# A nanobody against the ribonuclease P protein component

The starting design is a nanobody modelled against the ribonuclease P protein component from Alphaproteobacteria, where it sits across two helices and the N-terminus.

Target sequence: MFMPILLQSIKKRIDFLRISKVGRKKFTKGFILQKVKRNDSSNTYLNKDFARVGLTVTKKVGTAVVRNKIKRRLRSLSNEILTNVGKKNYDYVIIANKKAAVMKYQELKEDLINAIK

Starting nanobody: EVQLVESGGGVVQPGGSLRLSCAASGFNIRYHGMSWVRQAPGKGPEWVSYIGILDVNIRYADSVKGRFTISRDNSKNTLYLQMNSLRPEDTALYYCAKPLSENNYLSYDLSSQGTLVTVSS

Backbone model:
Amino acid sequence: MFMPILLQSIKKRIDFLRISKVGRKKFTKGFILQKVKRNDSSNTYLNKDFARVGLTVTKKVGTAVVRNKIKRRLRSLSNEILTNVGKKNYDYVIIANKKAAVMKYQELKEDLINAIK
Amino acid sequence: EVQLVESGGGVVQPGGSLRLSCAASGFNIRYHGMSWVRQAPGKGPEWVSYIGILDVNIRYADSVKGRFTISRDNSKNTLYLQMNSLRPEDTALYYCAKPLSENNYLSYDLSSQGTLVTVSS
Repeated sequence: MFMPILLQSIKKRIDFLRISKVGRKKFTKGFILQKVKRNDSSNTYLNKDFARVGLTVTKKVGTAVVRNKIKRRLRSLSNEILTNVGKKNYDYVIIANKKAAVMKYQELKEDLINAIK
Repeated sequence: EVQLVESGGGVVQPGGSLRLSCAASGFNIRYHGMSWVRQAPGKGPEWVSYIGILDVNIRYADSVKGRFTISRDNSKNTLYLQMNSLRPEDTALYYCAKPLSENNYLSYDLSSQGTLVTVSS
């Protein structure tokens, strides 16, 4: 069994804001992917051996039930895809729209793979 | 229709080489990890090699490491196994497989029927 990269959650608002300001954006049908390489030469807490992922699902997307469904789907997708093809020392944010609740999982998967390139 | 069709098997002498191909239809292999598996006569299936999405996480069984090379051509939707320095113990039915998920590449939801490779003097 191979060892996927370590994937940690982005939890702090300041990290989401930083990535939003400086990250590269890729647009897909169900979400926007933001990505940015961490600069480890200026910050000793940034470990080169892991990626981080944050999920943003705003209230305008839908009800709490819909938002929780989207979070579950995107968390599962991140665990399957980013752990395998994400880059160490990168931060990722997935910003969902309501289509992410109803798209086929395979469609979300294909979109994420294309967006990561 | 979702299908994997392999080719390139045959009879070869020890030390020889063969190249196996596995053509996919009904799905795009670029979005999946892919594996080669072999089954020797009277034995259970043995995982041989894996190539992940975007051609990362390439892995080999210890018994073939250094001799076999997995690759693919996404434009032809085809997976390959280059087998060099073949030995009699490599004699098996070789088939390709699509994993159930990228985190569980030892379980398959699609496999080909297999092509026989015989290595004999």

All structures and outcomes here are computed, not measured, and may not reflect real binding. Numbering is sequential along each chain, and residues belong to the nanobody unless called the target's.

Y31, I53 and L54 cover a patch around target I113. E102 and N103 make polar contacts near target E80, while Y50, N57, R59 and Y105 surround target F2. Each variant is built on and compared with the working design, the best so far.

## R30N/Y31I/V56A/N103Q

R30 lies near target K117, Y31 hydrogen-bonds to target K109 and N114, V56 grazes target V85, and N103 hydrogen-bonds to target N79 and N84. True or false: these substitutions boost predicted affinity.

False; it falls sharply, and the variant has no reliable pose. Lost hydrogen bonds may contribute, but no single substitution can be blamed.

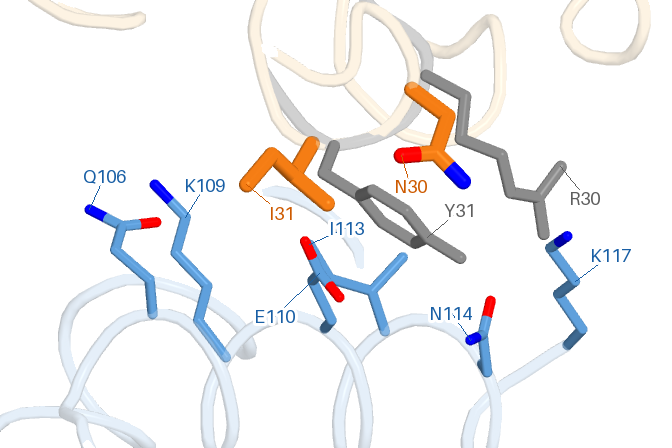
Y31I and R30N near target I113, N114 and K117, with old side chains gray, new ones orange and target residues blue. Throughout, dashed lines are the polar contacts of just the one model drawn; only those that persist from model to model count as bonds in the text.

## Y31L/N103D/Y105G

Y31 rests against target E110, I113 and N114, N103 bonds to target N84, and Y105 covers target M1 and F2. Is predicted binding diminished in this variant?

Yes, greatly, and its placement is uncertain. Removing two aromatic rings probably costs packing, and D103 may repel target E80.

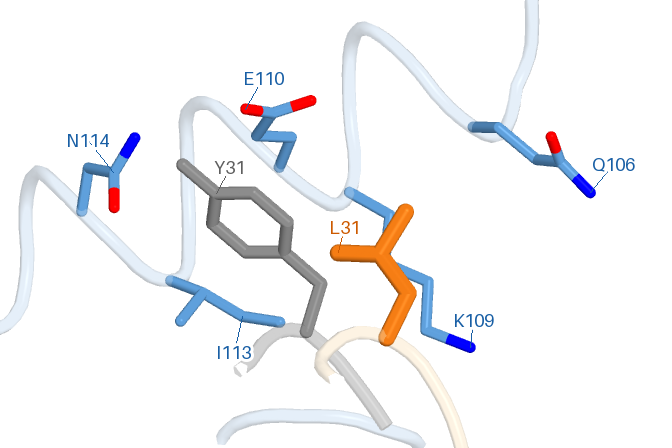
Y31L beside target E110, I113 and N114.

## Y105P

Besides packing, Y105 hydrogen-bonds to the backbone of target F2. Should Y105P be avoided?

As a lone substitution here, yes: predicted binding drops. No clear pose emerges, perhaps because proline offers less surface and cannot replace tyrosine as a hydrogen-bond donor.

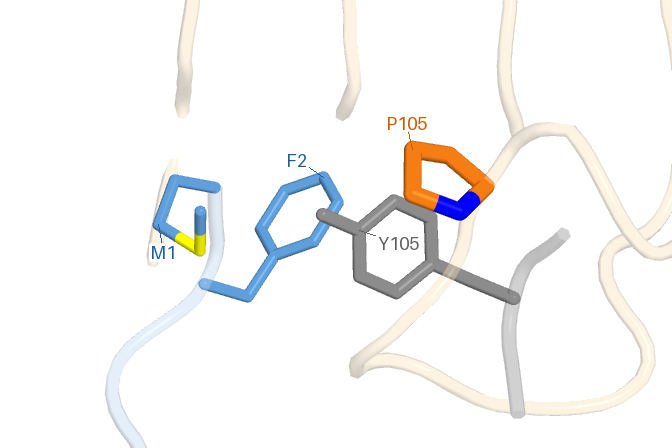
Y105P beside target M1 and F2.

## I53W/L54Q/N103I

I53 and L54 both touch target V85 and I113, while N103 bonds to target N79 and N84. What is the predicted effect on binding?

Negative, and strongly so. The variant cannot be placed with confidence. Tryptophan may crowd the hydrophobic patch, glutamine brings polarity to it, and isoleucine has no side-chain hydrogen bonds to offer.

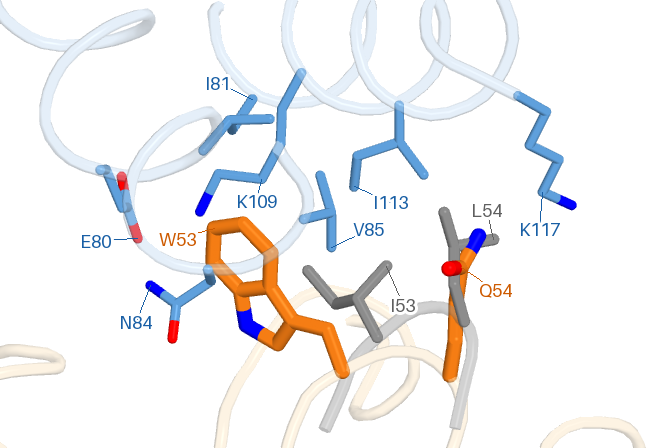
I53W and L54Q near target I81, V85 and I113.

## V56A/E102P/N103S/Y105F

E102 forms a salt bridge with target K109. V56 and N103 adjoin target N84, and Y105 lies on target F2. How does this variant compare with the working design?

It falls short in predicted affinity. Its contacts are uncertain, but losing the salt bridge and stiffening the loop are plausible costs.

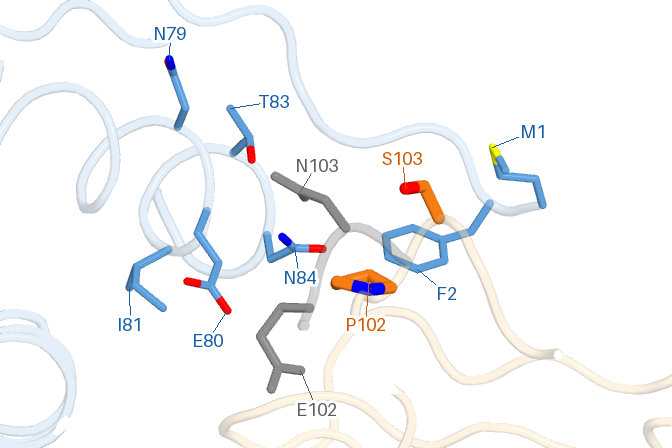
E102P and N103S, overlaid on the working design's pose, near target N79, E80 and N84.

## Y31H/L54Y/E102N/Y105K

Y31 and L54 meet target I113, E102 pairs with target K109, and Y105 covers the target's N-terminus. True or false: this set raises predicted affinity.

False; it goes down, with no dependable pose. The substitutions probably disturb both packing and charge pairing.

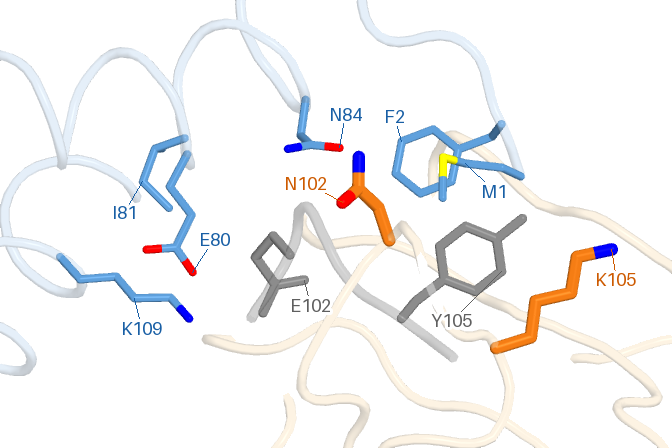
E102N and Y105K, overlaid on the working design's pose, near target F2, E80 and K109.

## N57L/E102D/N103H/Y105N

N57 and N103 hydrogen-bond to target N84, E102 reaches target K109, and Y105 contacts target F2. Is modelled binding diminished?

Yes, it is, and the binding geometry is unresolved. Leucine lacks the polar amide of N57, and the shorter aspartate may reach the target lysine poorly.

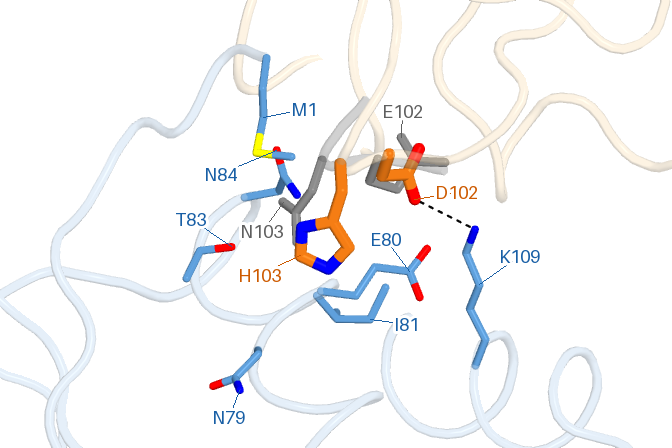
E102D and N103H near target E80, N84 and K109.

## Y31R

The Y31 ring lies along target E110, I113 and N114. Should arginine be avoided here?

Yes; predicted binding drops steeply, and no trustworthy pose remains. This isolated substitution suggests that the helix surface suits a flat ring with a polar tip better than a flexible, charged chain.

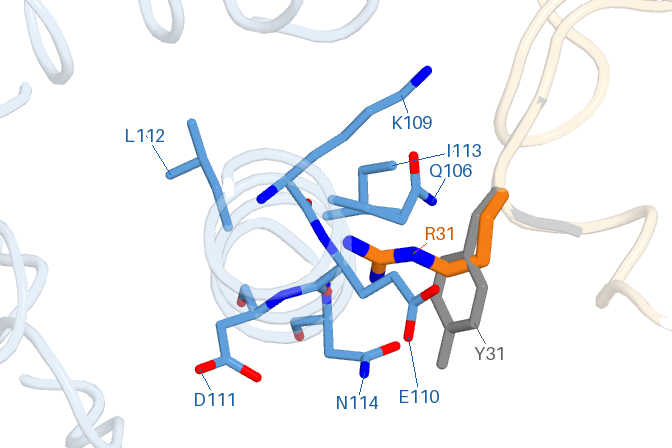
Y31R, overlaid on the working design's pose, near target E110, I113 and N114.

## R30N/L54F/V56A

R30 faces the like charge of target K117, L54 nestles against target V85 and I113, and V56 skims target N84. What is the predicted effect on binding?

Negative, by a wide margin. Phenylalanine may fit poorly in leucine's place, though without a clear pose or separate variants this remains a guess.

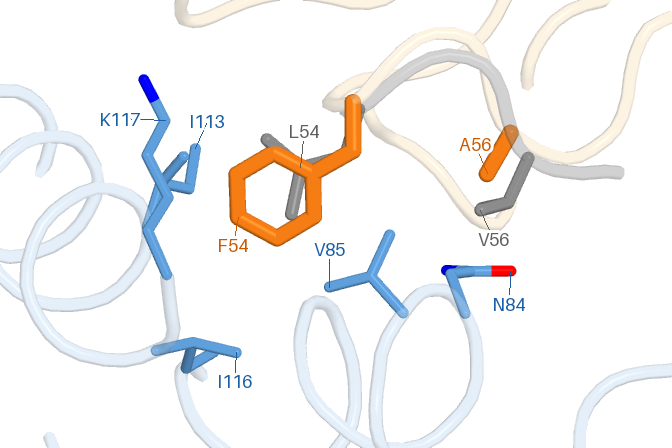
L54F and V56A near target N84, V85 and I113.

## H32L/R59I/N103T/Y105M

H32 brushes target Q106 and K109, R59 and Y105 touch target F2, and N103 bonds to target N84. How does predicted affinity compare with the working design's?

It falls far short, and the variant's position is uncertain. Weaker packing around target F2 is one possible cause.

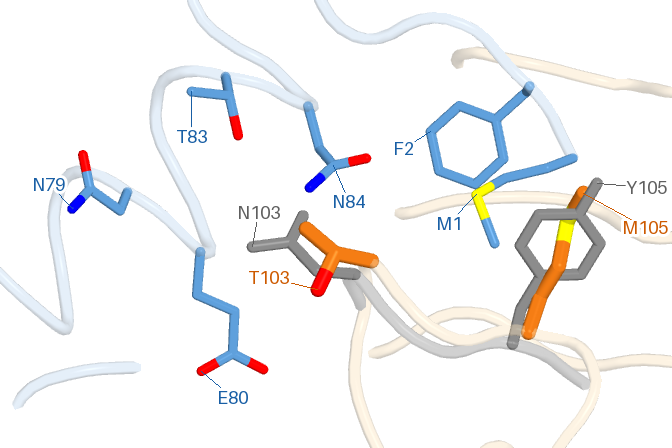
N103T and Y105M, overlaid on the working design's pose, near target M1, F2 and N84.

## Y105L

Y105 supplies both packing and a hydrogen bond at the target's N-terminus. True or false: leucine here boosts expected affinity.

False; it drops heavily, leaving no credible pose. Hydrophobic character alone apparently cannot replace this tyrosine.

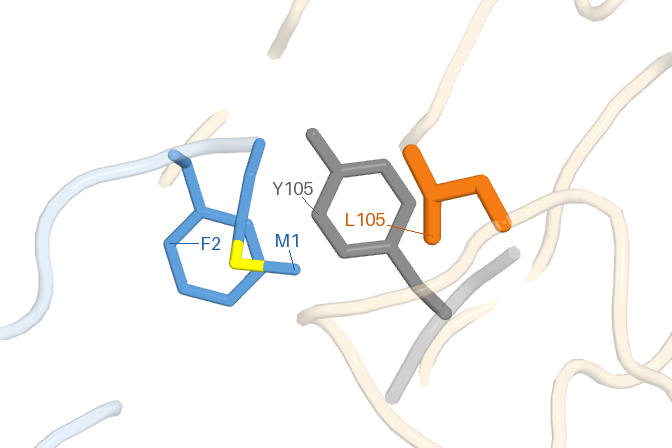
Y105L, overlaid on the working design's pose, beside target M1 and F2.

## V56A/N104D/Y108F

V56 only grazes target N84 and V85, while N104 and Y108 make no lasting target contact. Is predicted binding diminished?

No, it stays about level, and the working design is retained. A56 still grazes the same residues and the other two remain out of contact, which probably explains the tolerance.

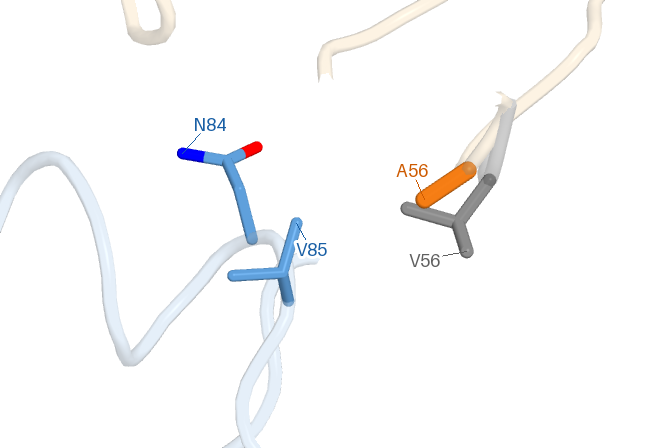
V56A beside target N84 and V85.

## N28D/R30E/V56A/Y105P

N28 has no stable contact, R30 sits near target K117, V56 skims target V85, and Y105 covers target M1 and F2. Should this combination be avoided?

No, it boosts predicted binding and becomes the working design. E30 forms a salt bridge with target K117, and P105 keeps the packing without the hydrogen bond. W47 gains packing against target M1, as does E102 against target K109, while N103 loses its bond to target N79.

Turning repulsion into attraction at position 30 is a likely benefit, especially as Y105P alone is unfavorable, but no variant isolates it.

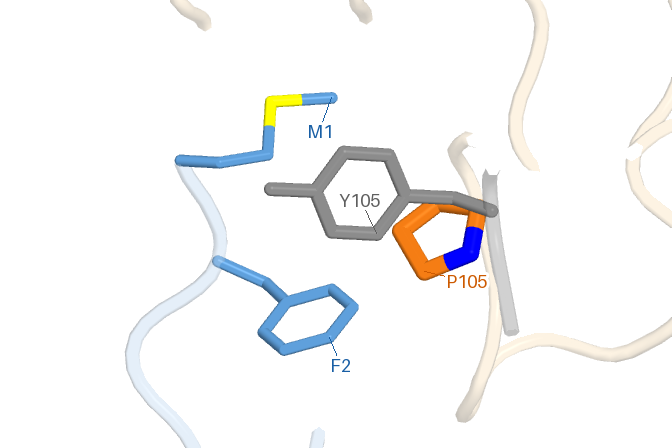
Y105P next to target M1 and F2.

## Y50W

In the new working design, Y50 has no consistent target contact. How does tryptophan affect predicted binding?

Positively, so Y50W is carried forward. W50 lightly touches target F2, N103 regains its bond to target N79, and L106 loses contact with target M1. The larger ring may act by shifting its neighbors, since its own contact is marginal.

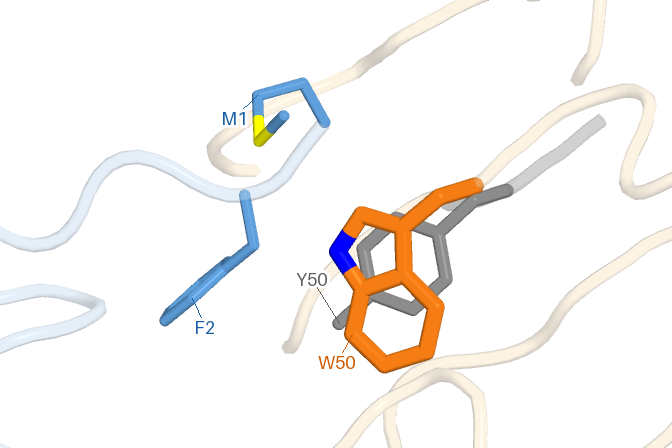
Y50W near target M1 and F2.

## L54M/R59F/E102Y

L54 lies against target V85, I113 and K117, R59 brushes target M1, and E102 engages target E80 and K109. How does this variant compare with the working design?

It falls far short in computed affinity and has no convincing pose. Tyrosine cannot keep the salt bridge, which may be part of the cause.

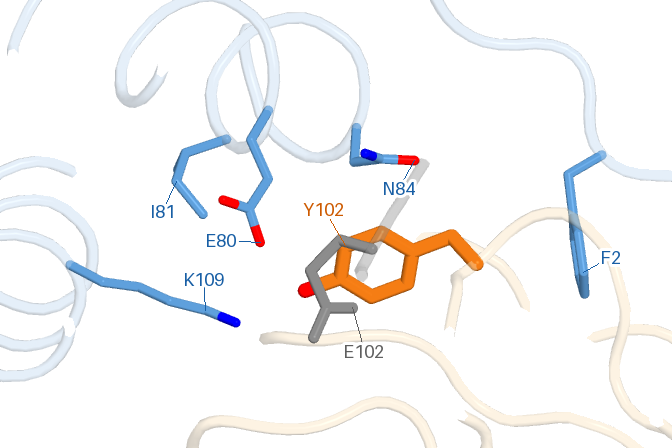
E102Y near target E80, N84 and K109.

## N104D

N104 makes no persistent contact with the target. True or false: aspartate here raises predicted affinity.

False; it goes down. D104 also stays out of contact, so the contacts do not explain the loss.

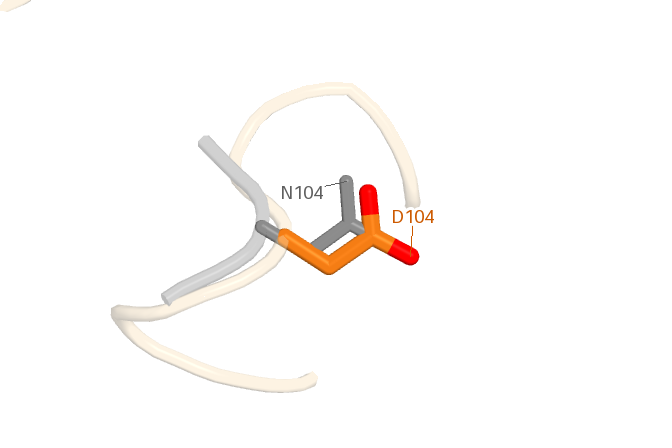
N104D, with no target residue close enough to be drawn.

## W50Y/L100K/N104D

W50 just reaches target F2, while L100 and N104 have no regular target partner. Is predicted binding diminished in this variant?

No, it is enhanced, and this becomes the working design. The restored Y50 rests against target F2, while K100 and D104 make no stable contact. N103 trades its hydrogen bonds to target N79, T83 and N84 for packing against target E80.

The new charges might reshape their loop, but the source of the gain is unclear. N104D has now appeared in neutral, worse and better variants, so its setting seems to matter.

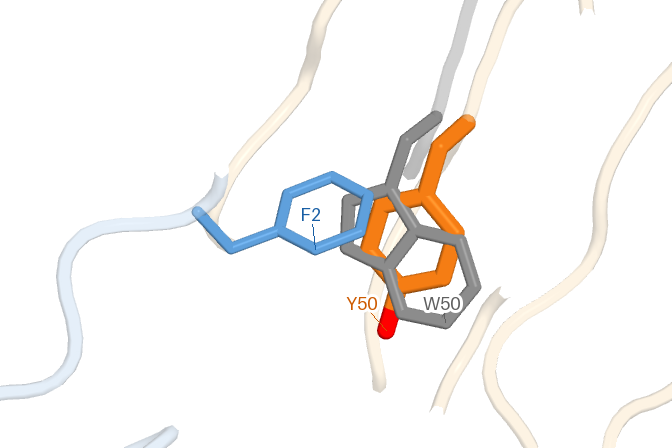
W50Y beside target F2.

## E30D/I53V/N57L

E30 pairs with target K117, I53 contacts target I81, V85 and I113, and N57 bonds to the backbone of target N84. Should these substitutions be avoided?

Together, yes: predicted binding drops sharply and the pose becomes unreliable. Two side chains shorten and an amide disappears, which could weaken all of these contacts.

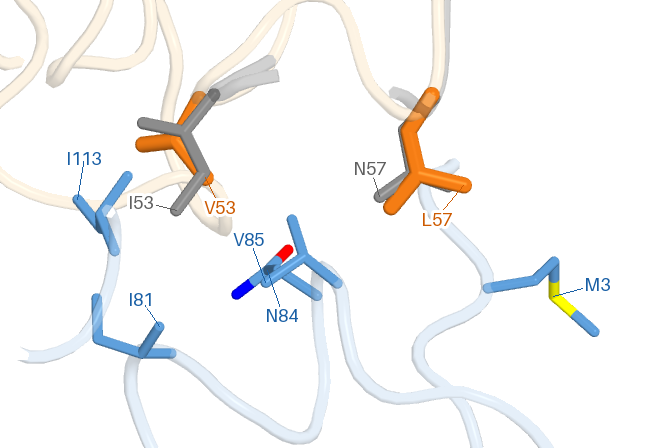
I53V and N57L, overlaid on the working design's pose, near target I81, N84 and V85.

## H32Y/E102G/N103H

H32 grazes target Q106, E102 pairs with target K109, and both E102 and N103 lean on target E80. What is the predicted effect on binding?

Negative, markedly so. Y32 gains a hydrogen bond to target Q106, but G102 loses the glutamate's contacts, H103 only skims target F2, and P105 no longer packs there. New packing by L54 on target I116 and N57 on target F2 apparently cannot compensate.

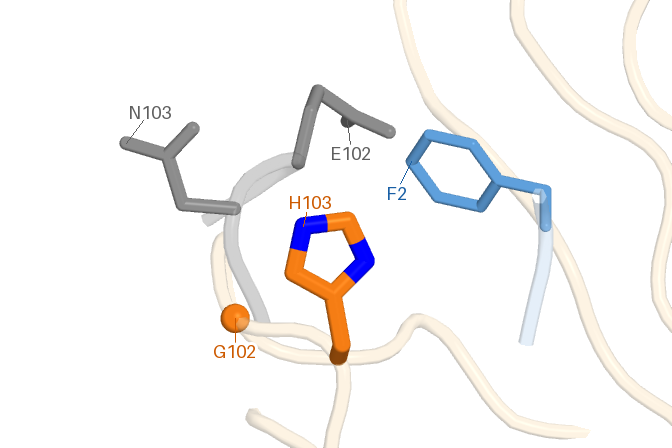
E102G and N103H near target F2, with the working design overlaid on the variant's pose.

## The final design

The best design comes from the W50Y/L100K/N104D variant and differs from the start by N28D/R30E/V56A/L100K/N104D/Y105P. Its predicted binding is far better than the starting design's, and its interface is modelled with moderate confidence.

Final nanobody: EVQLVESGGGVVQPGGSLRLSCAASGFDIEYHGMSWVRQAPGKGPEWVSYIGILDANIRYADSVKGRFTISRDNSKNTLYLQMNSLRPEDTALYYCAKPKSENDPLSYDLSSQGTLVTVSS

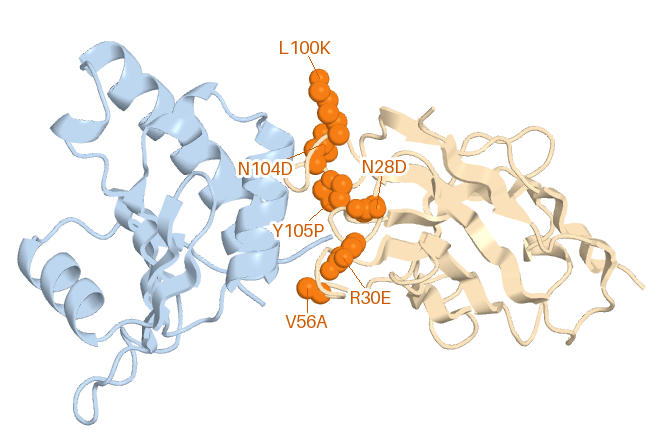
The final complex, with the target pale blue, the nanobody pale orange and side chains that differ from the start as orange spheres.

## What this target wants from a binder

The predictions favor tyrosine at 31 along target E110, I113 and N114, with the branched aliphatic I53 and L54 on the patch formed by target I81, V85 and I113. Around this core, they favor glutamates at 30 and 102 to pair with target K117 and K109, and an amide at 57 for the backbone of target N84.

At the target's N-terminus, they favor broad packing: W47 on target M1, and Y50, R59, P105 and L106 around target F2. Proline at 105 and aspartate at 104 succeed only alongside other substitutions.

The predictions argue most directly against arginine at 31 and leucine at 105. Every variant that replaces I53, L54, N57, E102 or N103 also fares worse, so these are best kept, although that evidence comes only from combined substitutions.